Q: How can a small binder grip a site made largely of loops, where greasy side chains lie among charged groups that are costly to take out of water? The target is an HD domain protein from Spirochaetota.

Target sequence: MEQLTQEWTLPKNFRIDPSWFDHPSTLHGKMHTLRVMILADELYLRAKQESLFSSPTLYRDLMAAALIHDLARKHDGFCMEHGLWAKNTKRPIAERYLLGFRLPEPEWTAIADAIEAHSKPDPTLPFPPGSLPALLKDADGLDRVRIYMKPPNPAYFRHRFTAEYLDLAWELLELDEGRLEEIIIDKAKS

Starting minibinder, 64 residues: MADRTVELITENGEVVEARLFEDGVERARIEFIPFRYTPEEMEKIKAFIKAAPLDSPDLESMLI

A model of the two together, with the target as the first chain:
Amino acid sequence: MEQLTQEWTLPKNFRIDPSWFDHPSTLHGKMHTLRVMILADELYLRAKQESLFSSPTLYRDLMAAALIHDLARKHDGFCMEHGLWAKNTKRPIAERYLLGFRLPEPEWTAIADAIEAHSKPDPTLPFPPGSLPALLKDADGLDRVRIYMKPPNPAYFRHRFTAEYLDLAWELLELDEGRLEEIIIDKAKS
Amino acid sequence: MADRTVELITENGEVVEARLFEDGVERARIEFIPFRYTPEEMEKIKAFIKAAPLDSPDLESMLI
Repeated sequence: MEQLTQEWTLPKNFRIDPSWFDHPSTLHGKMHTLRVMILADELYLRAKQESLFSSPTLYRDLMAAALIHDLARKHDGFCMEHGLWAKNTKRPIAERYLLGFRLPEPEWTAIADAIEAHSKPDPTLPFPPGSLPALLKDADGLDRVRIYMKPPNPAYFRHRFTAEYLDLAWELLELDEGRLEEIIIDKAKS
Repeated sequence: MADRTVELITENGEVVEARLFEDGVERARIEFIPFRYTPEEMEKIKAFIKAAPLDSPDLESMLI
């Protein structure tokens, strides 16, 4: 059996390198990425508890998508293309520094599609609850609390439970980089 | 066919809001993070807003 089925956990010494970002930014930078990864982890656990998915690789796919989703931004303004740019240029970052192996192409295609979708409107046919794009977009949507210090409209979340994590999203905004990194590393140990 | 127009509101050269009109009646206001766009980028933003369904939640959620 190939690496496709082996259990994966976050690396013990995982750190986000600022050089991975095409546009260094407070708004779409390392701190945003760490918070999205933490929120995505929590949404994943809730979706698992509710039996919303069956893919054995969803966790690693979600963490890879969260890590690279904004790395190809060129500015902080409105831009529907930055997910496309991330899927075209940032796969090596996820494989080398987060996963430690080369992804099977079908799995990468799912990650790439979710990343491209995250910077675009949702399609007319809604993403299923527990799907990779739904989890990524909700985790990203939770960190919108950083924007004007106000909550996002919960009607736009793709999971009925996502609004329950708004308190966590607010708490993460108060944490410095070191504390956010400790939370990520602790999740790797569990 | 409804006549849609979009007005981008700027403060100090940065776009802060968009207003969508249909047949001269304001139908939506979209808040932006203030940012200085090129003229080409402004036209892309206006085209996106013109094309979006009026009841689309994505108008509000996409403009970051």

A: It has to cover nonpolar surface without stranding polar groups, and the starting design has no reliable predicted binding position. Every structure and outcome here is computed, and none is measured. Each variant is compared with the template, the best design so far.

Q: Binder Y37, in a loop, and D58, in helix 2, have no dependable contacts yet. Are Y37M and D58K expected to enhance or reduce affinity?

A: They are expected to reduce it. The binder still finds no settled position, so contacts cannot explain why.

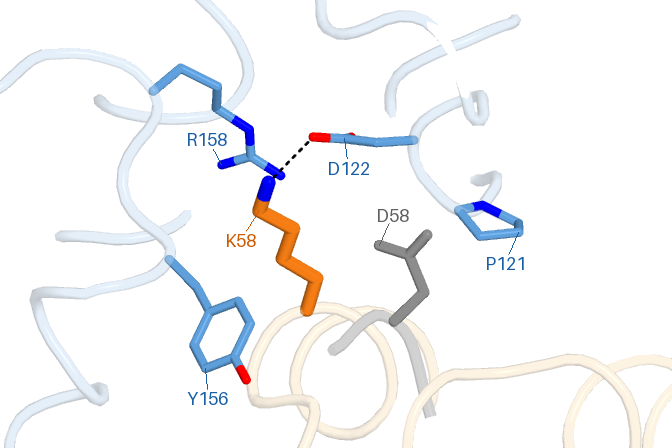
D58K near target P121, D122, Y156 and R158, with the old side chain gray, the new one orange and target residues blue. Dashes in these pictures mark polar contacts in a single prediction; only those that persist from model to model count as bonds in the text.

Q: Binder S61, in helix 2, and loop residue L63 also lack defined partners. Where does the S61Q, L63F variant land?

A: Above the template in predicted binding, and it takes over. A defined complex appears. Q61 lies against target R144 and Y156, hydrogen bonds through its backbone to R144, and bonds to the backbone of N153. F63 rests on target F78. Longer polar reach and aromatic packing may both help.

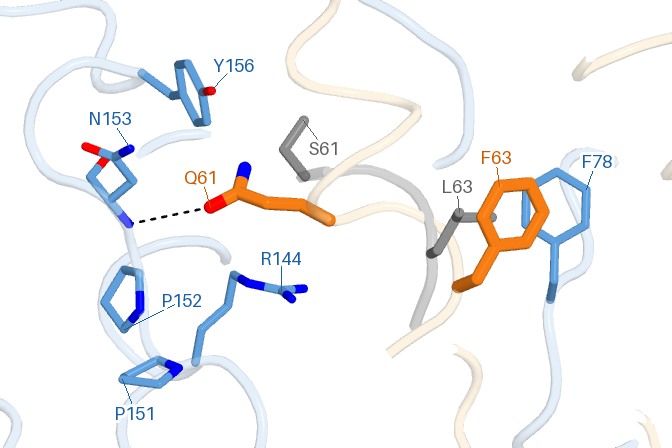
S61Q and L63F with target F78, R144, N153 and Y156.

Q: In the binder's loops, F35 lies on target H75 and G77, while I64 touches K150 and makes a backbone hydrogen bond to R144. Is F35V with I64F favourable?

A: Yes, it is predicted to be, and both are kept. V35 retains the same partners, and F64 packs against target R144 and I147. Binder I33 gains L27, Y37 shifts its packing from F78 to H75, and E31 loses a salt bridge to K150. The larger ring at 64 may fill space better, though neither mutation is isolated.

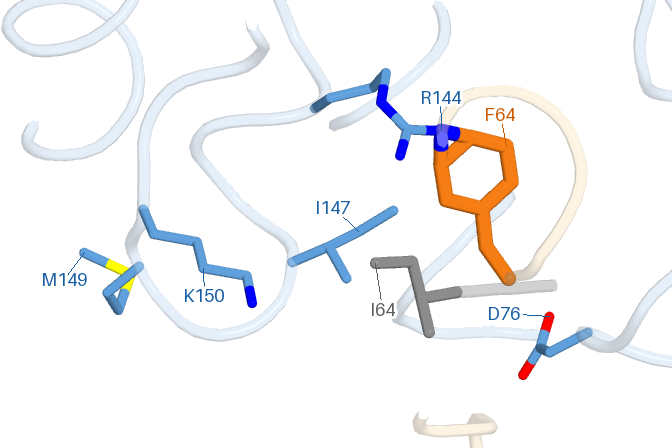
I64F with target R144, I147 and K150.

Q: Binder Y37 touches target H75 and hydrogen bonds to the F78 backbone. M62, in helix 2, contacts F78, M80 and P121. Should Y37F with M62L raise or lower affinity?

A: Lower it sharply, by prediction. The complex becomes uncertain. Losing the tyrosine hydroxyl and branching the side chain at 62 could each be responsible.

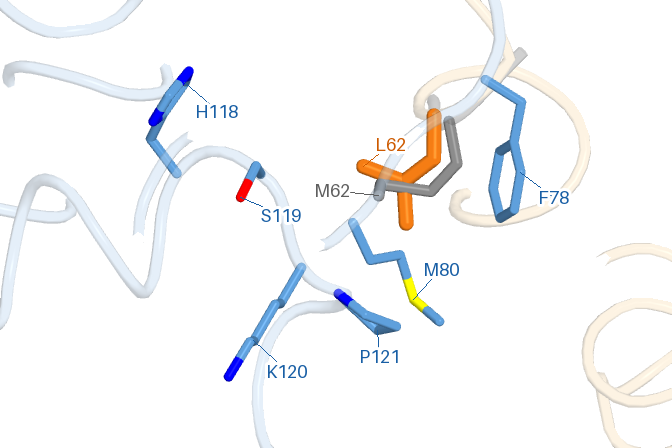
M62L with target F78, M80 and P121.

Q: The backbone of binder loop residue F32 bonds to target Y148, and I45, in helix 1, packs against F78. How does F32W with I45V compare?

A: It is modelled far below the template. W32 keeps the bond and reaches F78, but V45 only grazes that ring and binder F63 loses it. Tryptophan may be a poor replacement for the original packing there.

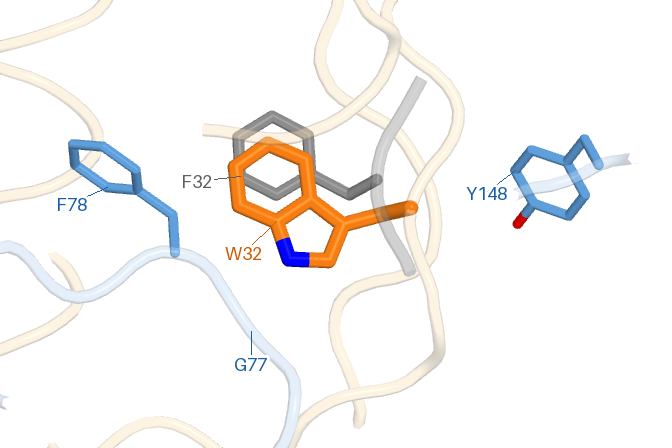
F32W with target G77, F78 and Y148.

Q: Binder E41, in helix 1, hydrogen bonds to target H75. Q61 touches Y156 and bonds through its backbone to R144. Do E41D and Q61M help?

A: No, they are predicted to be unfavourable. D41 has no lasting contact, and M61 only brushes target R144 and R158. Aspartate may be too short, and methionine lacks glutamine's polar tip.

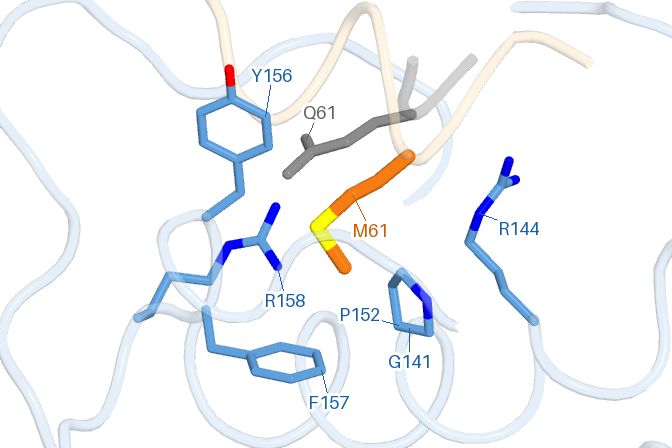
Q61M with target R144, Y156 and R158.

Q: Besides E41 at target H75, binder helix 2 has E60, which lies on Y156 and makes a backbone bond to R144. What is expected of affinity with E41T and E60Q?

A: A large predicted reduction. T41 loses H75, and Q60 keeps the bond but leaves Y156. Removing two negative charges may weaken attraction to nearby basic residues.

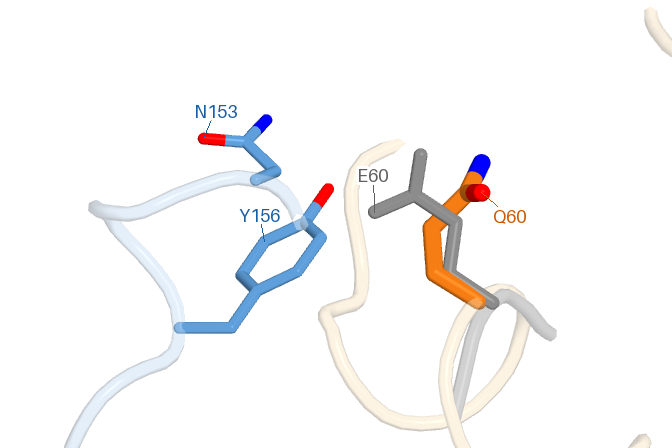
E60Q with target N153 and Y156.

Q: Binder loop residue I33 leans on target L27. Where does I33A land?

A: Far above the template in the predictions, and it is carried forward. A33 sits against target D76, binder F64 gains a backbone bond to R73, and Y37 returns to F78. Binder Y37 and E41 give up H75, and V35 leaves G77. Trimming the side chain probably lets the binder settle differently, with F64 now reaching L27.

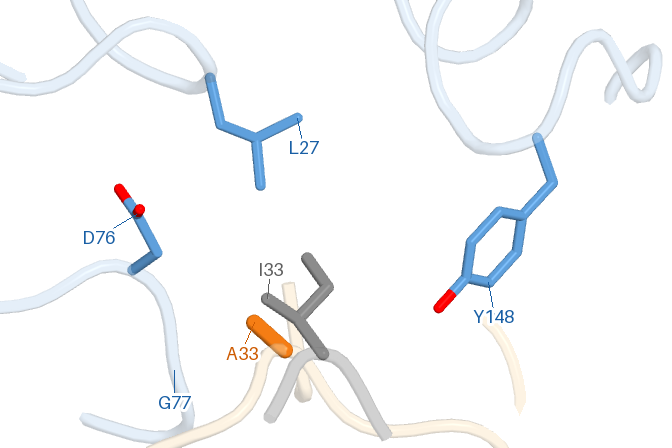
I33A with target L27, D76, G77 and Y148.

Q: Binder E31, in strand 3, rests on target Y148, and loop residue D55 skims Y156. Is E31Y with D55A a favourable change?

A: No, it is predicted to be very unfavourable, with no reliable placement. Added bulk at 31 or the loss of negative charges could be the cause.

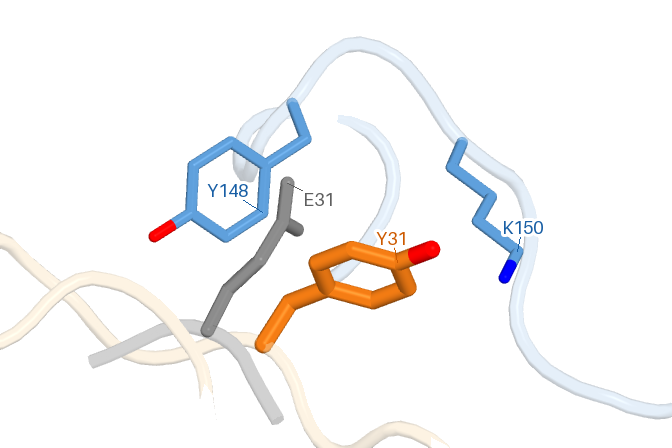
E31Y with target Y148 and K150.

Q: Binder Y37 now packs on target F78 as well as bonding to its backbone, and M62 also reaches K120. Would Y37F with M62L enhance or reduce affinity on this template?

A: A steep reduction is expected, and the complex again loses definition. Phenylalanine keeps the ring but cannot make a side-chain hydrogen bond, which may contribute.

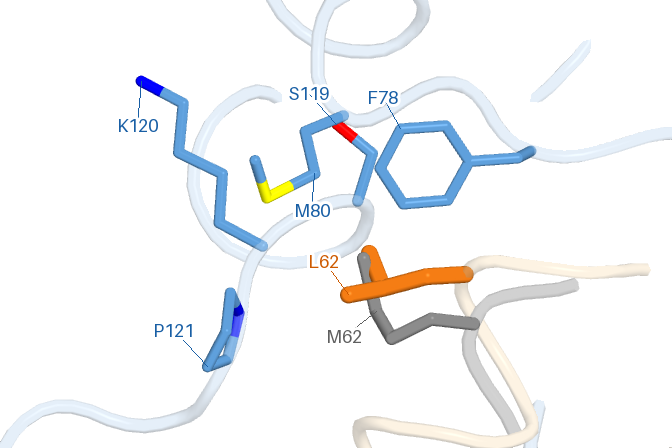
M62L with target F78, M80, K120 and P121.

Q: Binder D58 touches target P121. F64 contacts L27, I147 and Y148, with its backbone bonded to R73. Where do D58M and F64N place the design?

A: Far below the template, with no dependable modelled complex. Small, polar asparagine seems ill suited to those nonpolar neighbours, although D58M may share the blame.

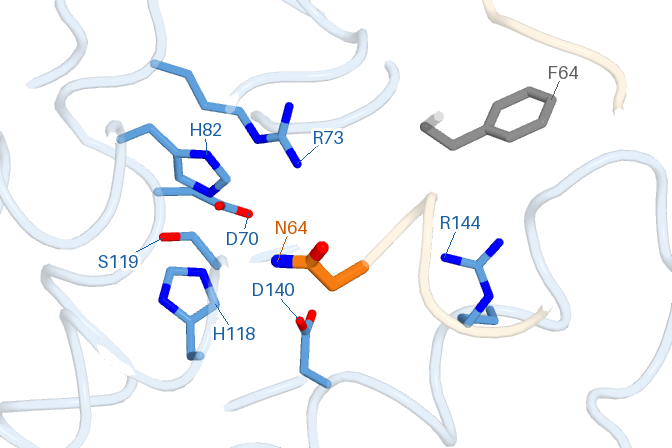
F64N, laid onto the template's pose, with target R73, H118, D140 and R144.

Q: Binder M62 spans target F78, M80, K120 and P121. Is M62L favourable alone?

A: No, predicted binding weakens. L62 keeps F78 and P121 but misses M80 and K120, and binder Y37 stops packing on F78. Methionine's longer, unbranched chain apparently fits better. The milder loss here suggests that Y37F adds harm of its own in the pair.

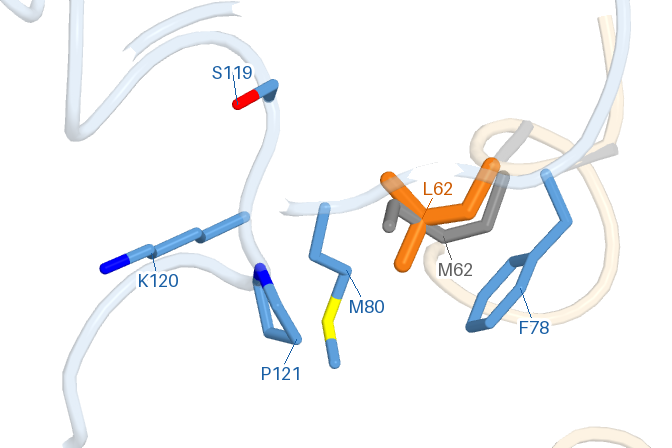
M62L with target F78, M80, K120 and P121.

Q: Binder I45 and F63 both press on target F78. Are I45S and F63V expected to strengthen or weaken binding?

A: To weaken it greatly, leaving the predicted position unresolved. Both shrink the nonpolar cover around F78, which probably matters, as the I45V pair also suggests.

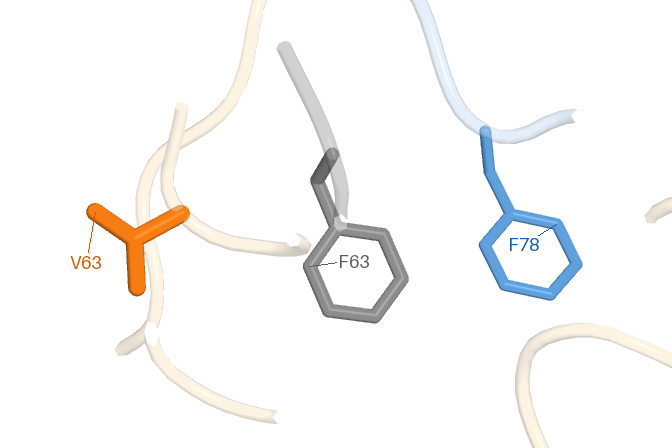
F63V, laid onto the template's pose, with target F78.

Q: Binder Y37 meets both the ring and the backbone of target F78. How does Y37Q rank?

A: Far below the template in predicted binding, with no settled complex. Glutamine can hydrogen bond but has no ring. Taken with Y37F, this suggests that the position needs both ring and hydroxyl.

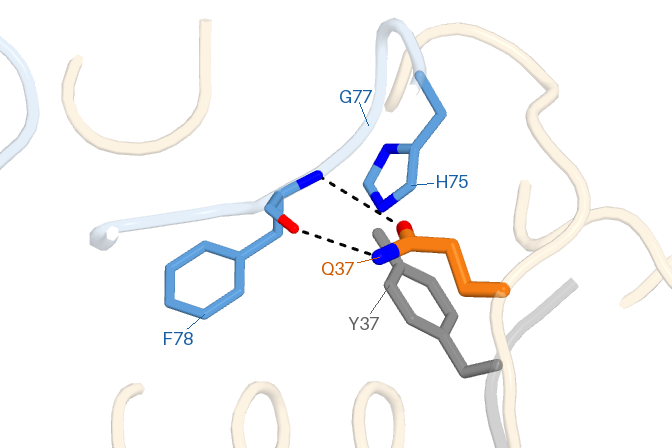
Y37Q with target H75, G77 and F78.

Q: Binder V35 sits on target H75, and loop residue S56 skims Y156. Are V35L and S56N beneficial?

A: No, they are predicted to be strongly harmful. L35 adds target D76, and binder K44 gains a salt bridge to E81, but N56 holds nothing steadily. Binder A33 loses D76, M62 loses K120, and F64 loses its R73 bond. Leucine may nudge the binder out of its close fit.

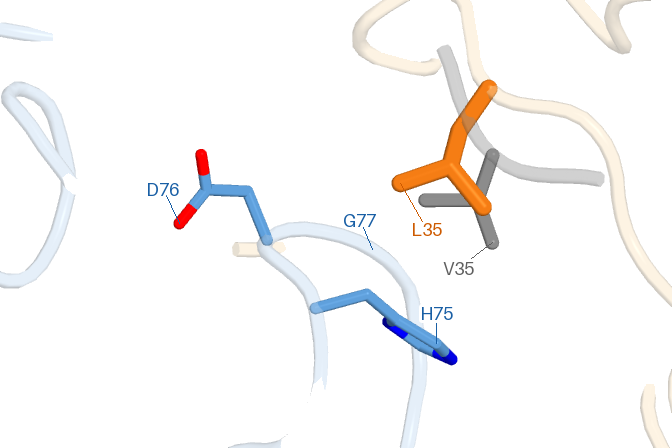
V35L with target H75, D76 and G77.

Q: With binder E31 on target Y148 and S56 at the edge of Y156, would E31D and S56D increase or decrease affinity?

A: A large decrease is expected. D31 still touches Y148, D56 has no stable partner, and binder D55 gains a backbone bond to Y156. These contacts do not explain so large a loss.

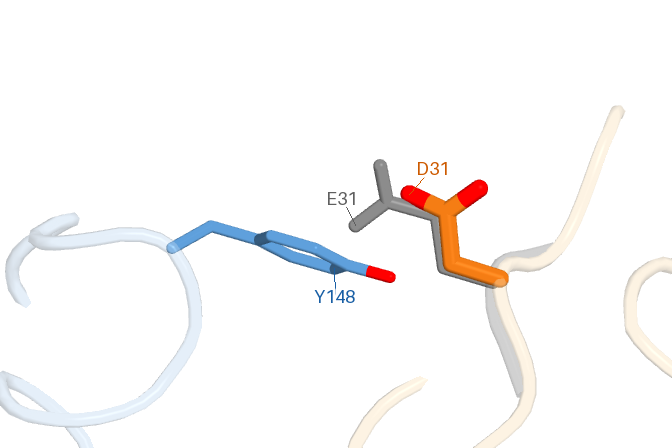
E31D with target Y148.

Q: Binder E31 contacts target Y148, and V35 contacts H75. Where does E31D with V35E land?

A: Far below the template, with no trustworthy predicted placement. Glutamate at 35 may be repelled by target D76, but E31D is not tested alone, so the cause stays open.

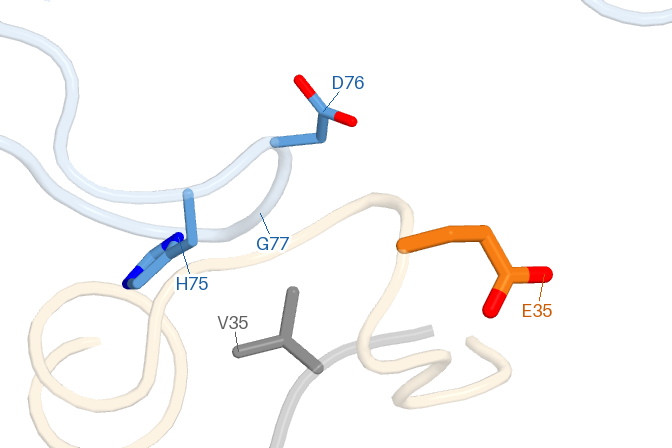
V35E, laid onto the template's pose, with target H75, D76 and G77.

Q: Which design is best overall?

A: The one carrying I33A, F35V, S61Q, L63F and I64F. Its predicted binding is far better than the start's, and its modelled interface is well defined.

Final sequence: MADRTVELITENGEVVEARLFEDGVERARIEFAPVRYTPEEMEKIKAFIKAAPLDSPDLEQMFF

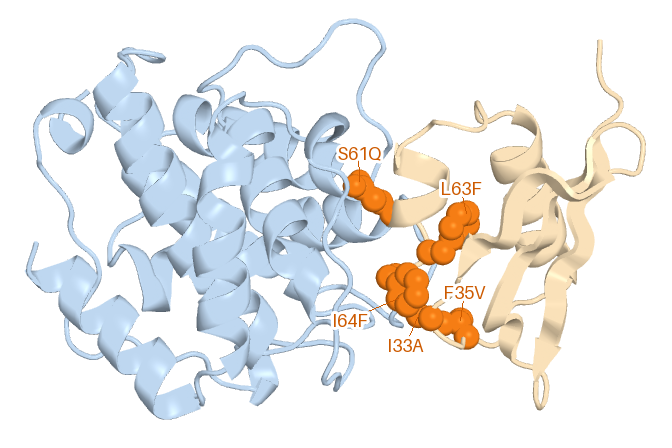
The whole final complex, with the target pale blue, the binder pale orange and side chains that differ from the start as orange spheres.

Q: What does this target want from a binder?

A: The predictions favor enclosing target F78 with large, mostly nonpolar side chains: binder Y37, I45, F48, M62 and F63. Tyrosine at 37 also bonds to the target backbone, and methionine at 62 extends to M80, K120 and P121. Binder F64 supplies a ring for L27, I147 and Y148, while the backbone at 60 and 61 engages R144. Beside target H75 and D76, the predictions favor small residues, alanine at 33 and valine at 35.

They disfavor bulk at 33, leucine at 62, glutamine at 37 and, on evidence from paired mutations only, thinning the cover on F78, a small polar residue at 64, or replacing the glutamates at 31, 41 and 60.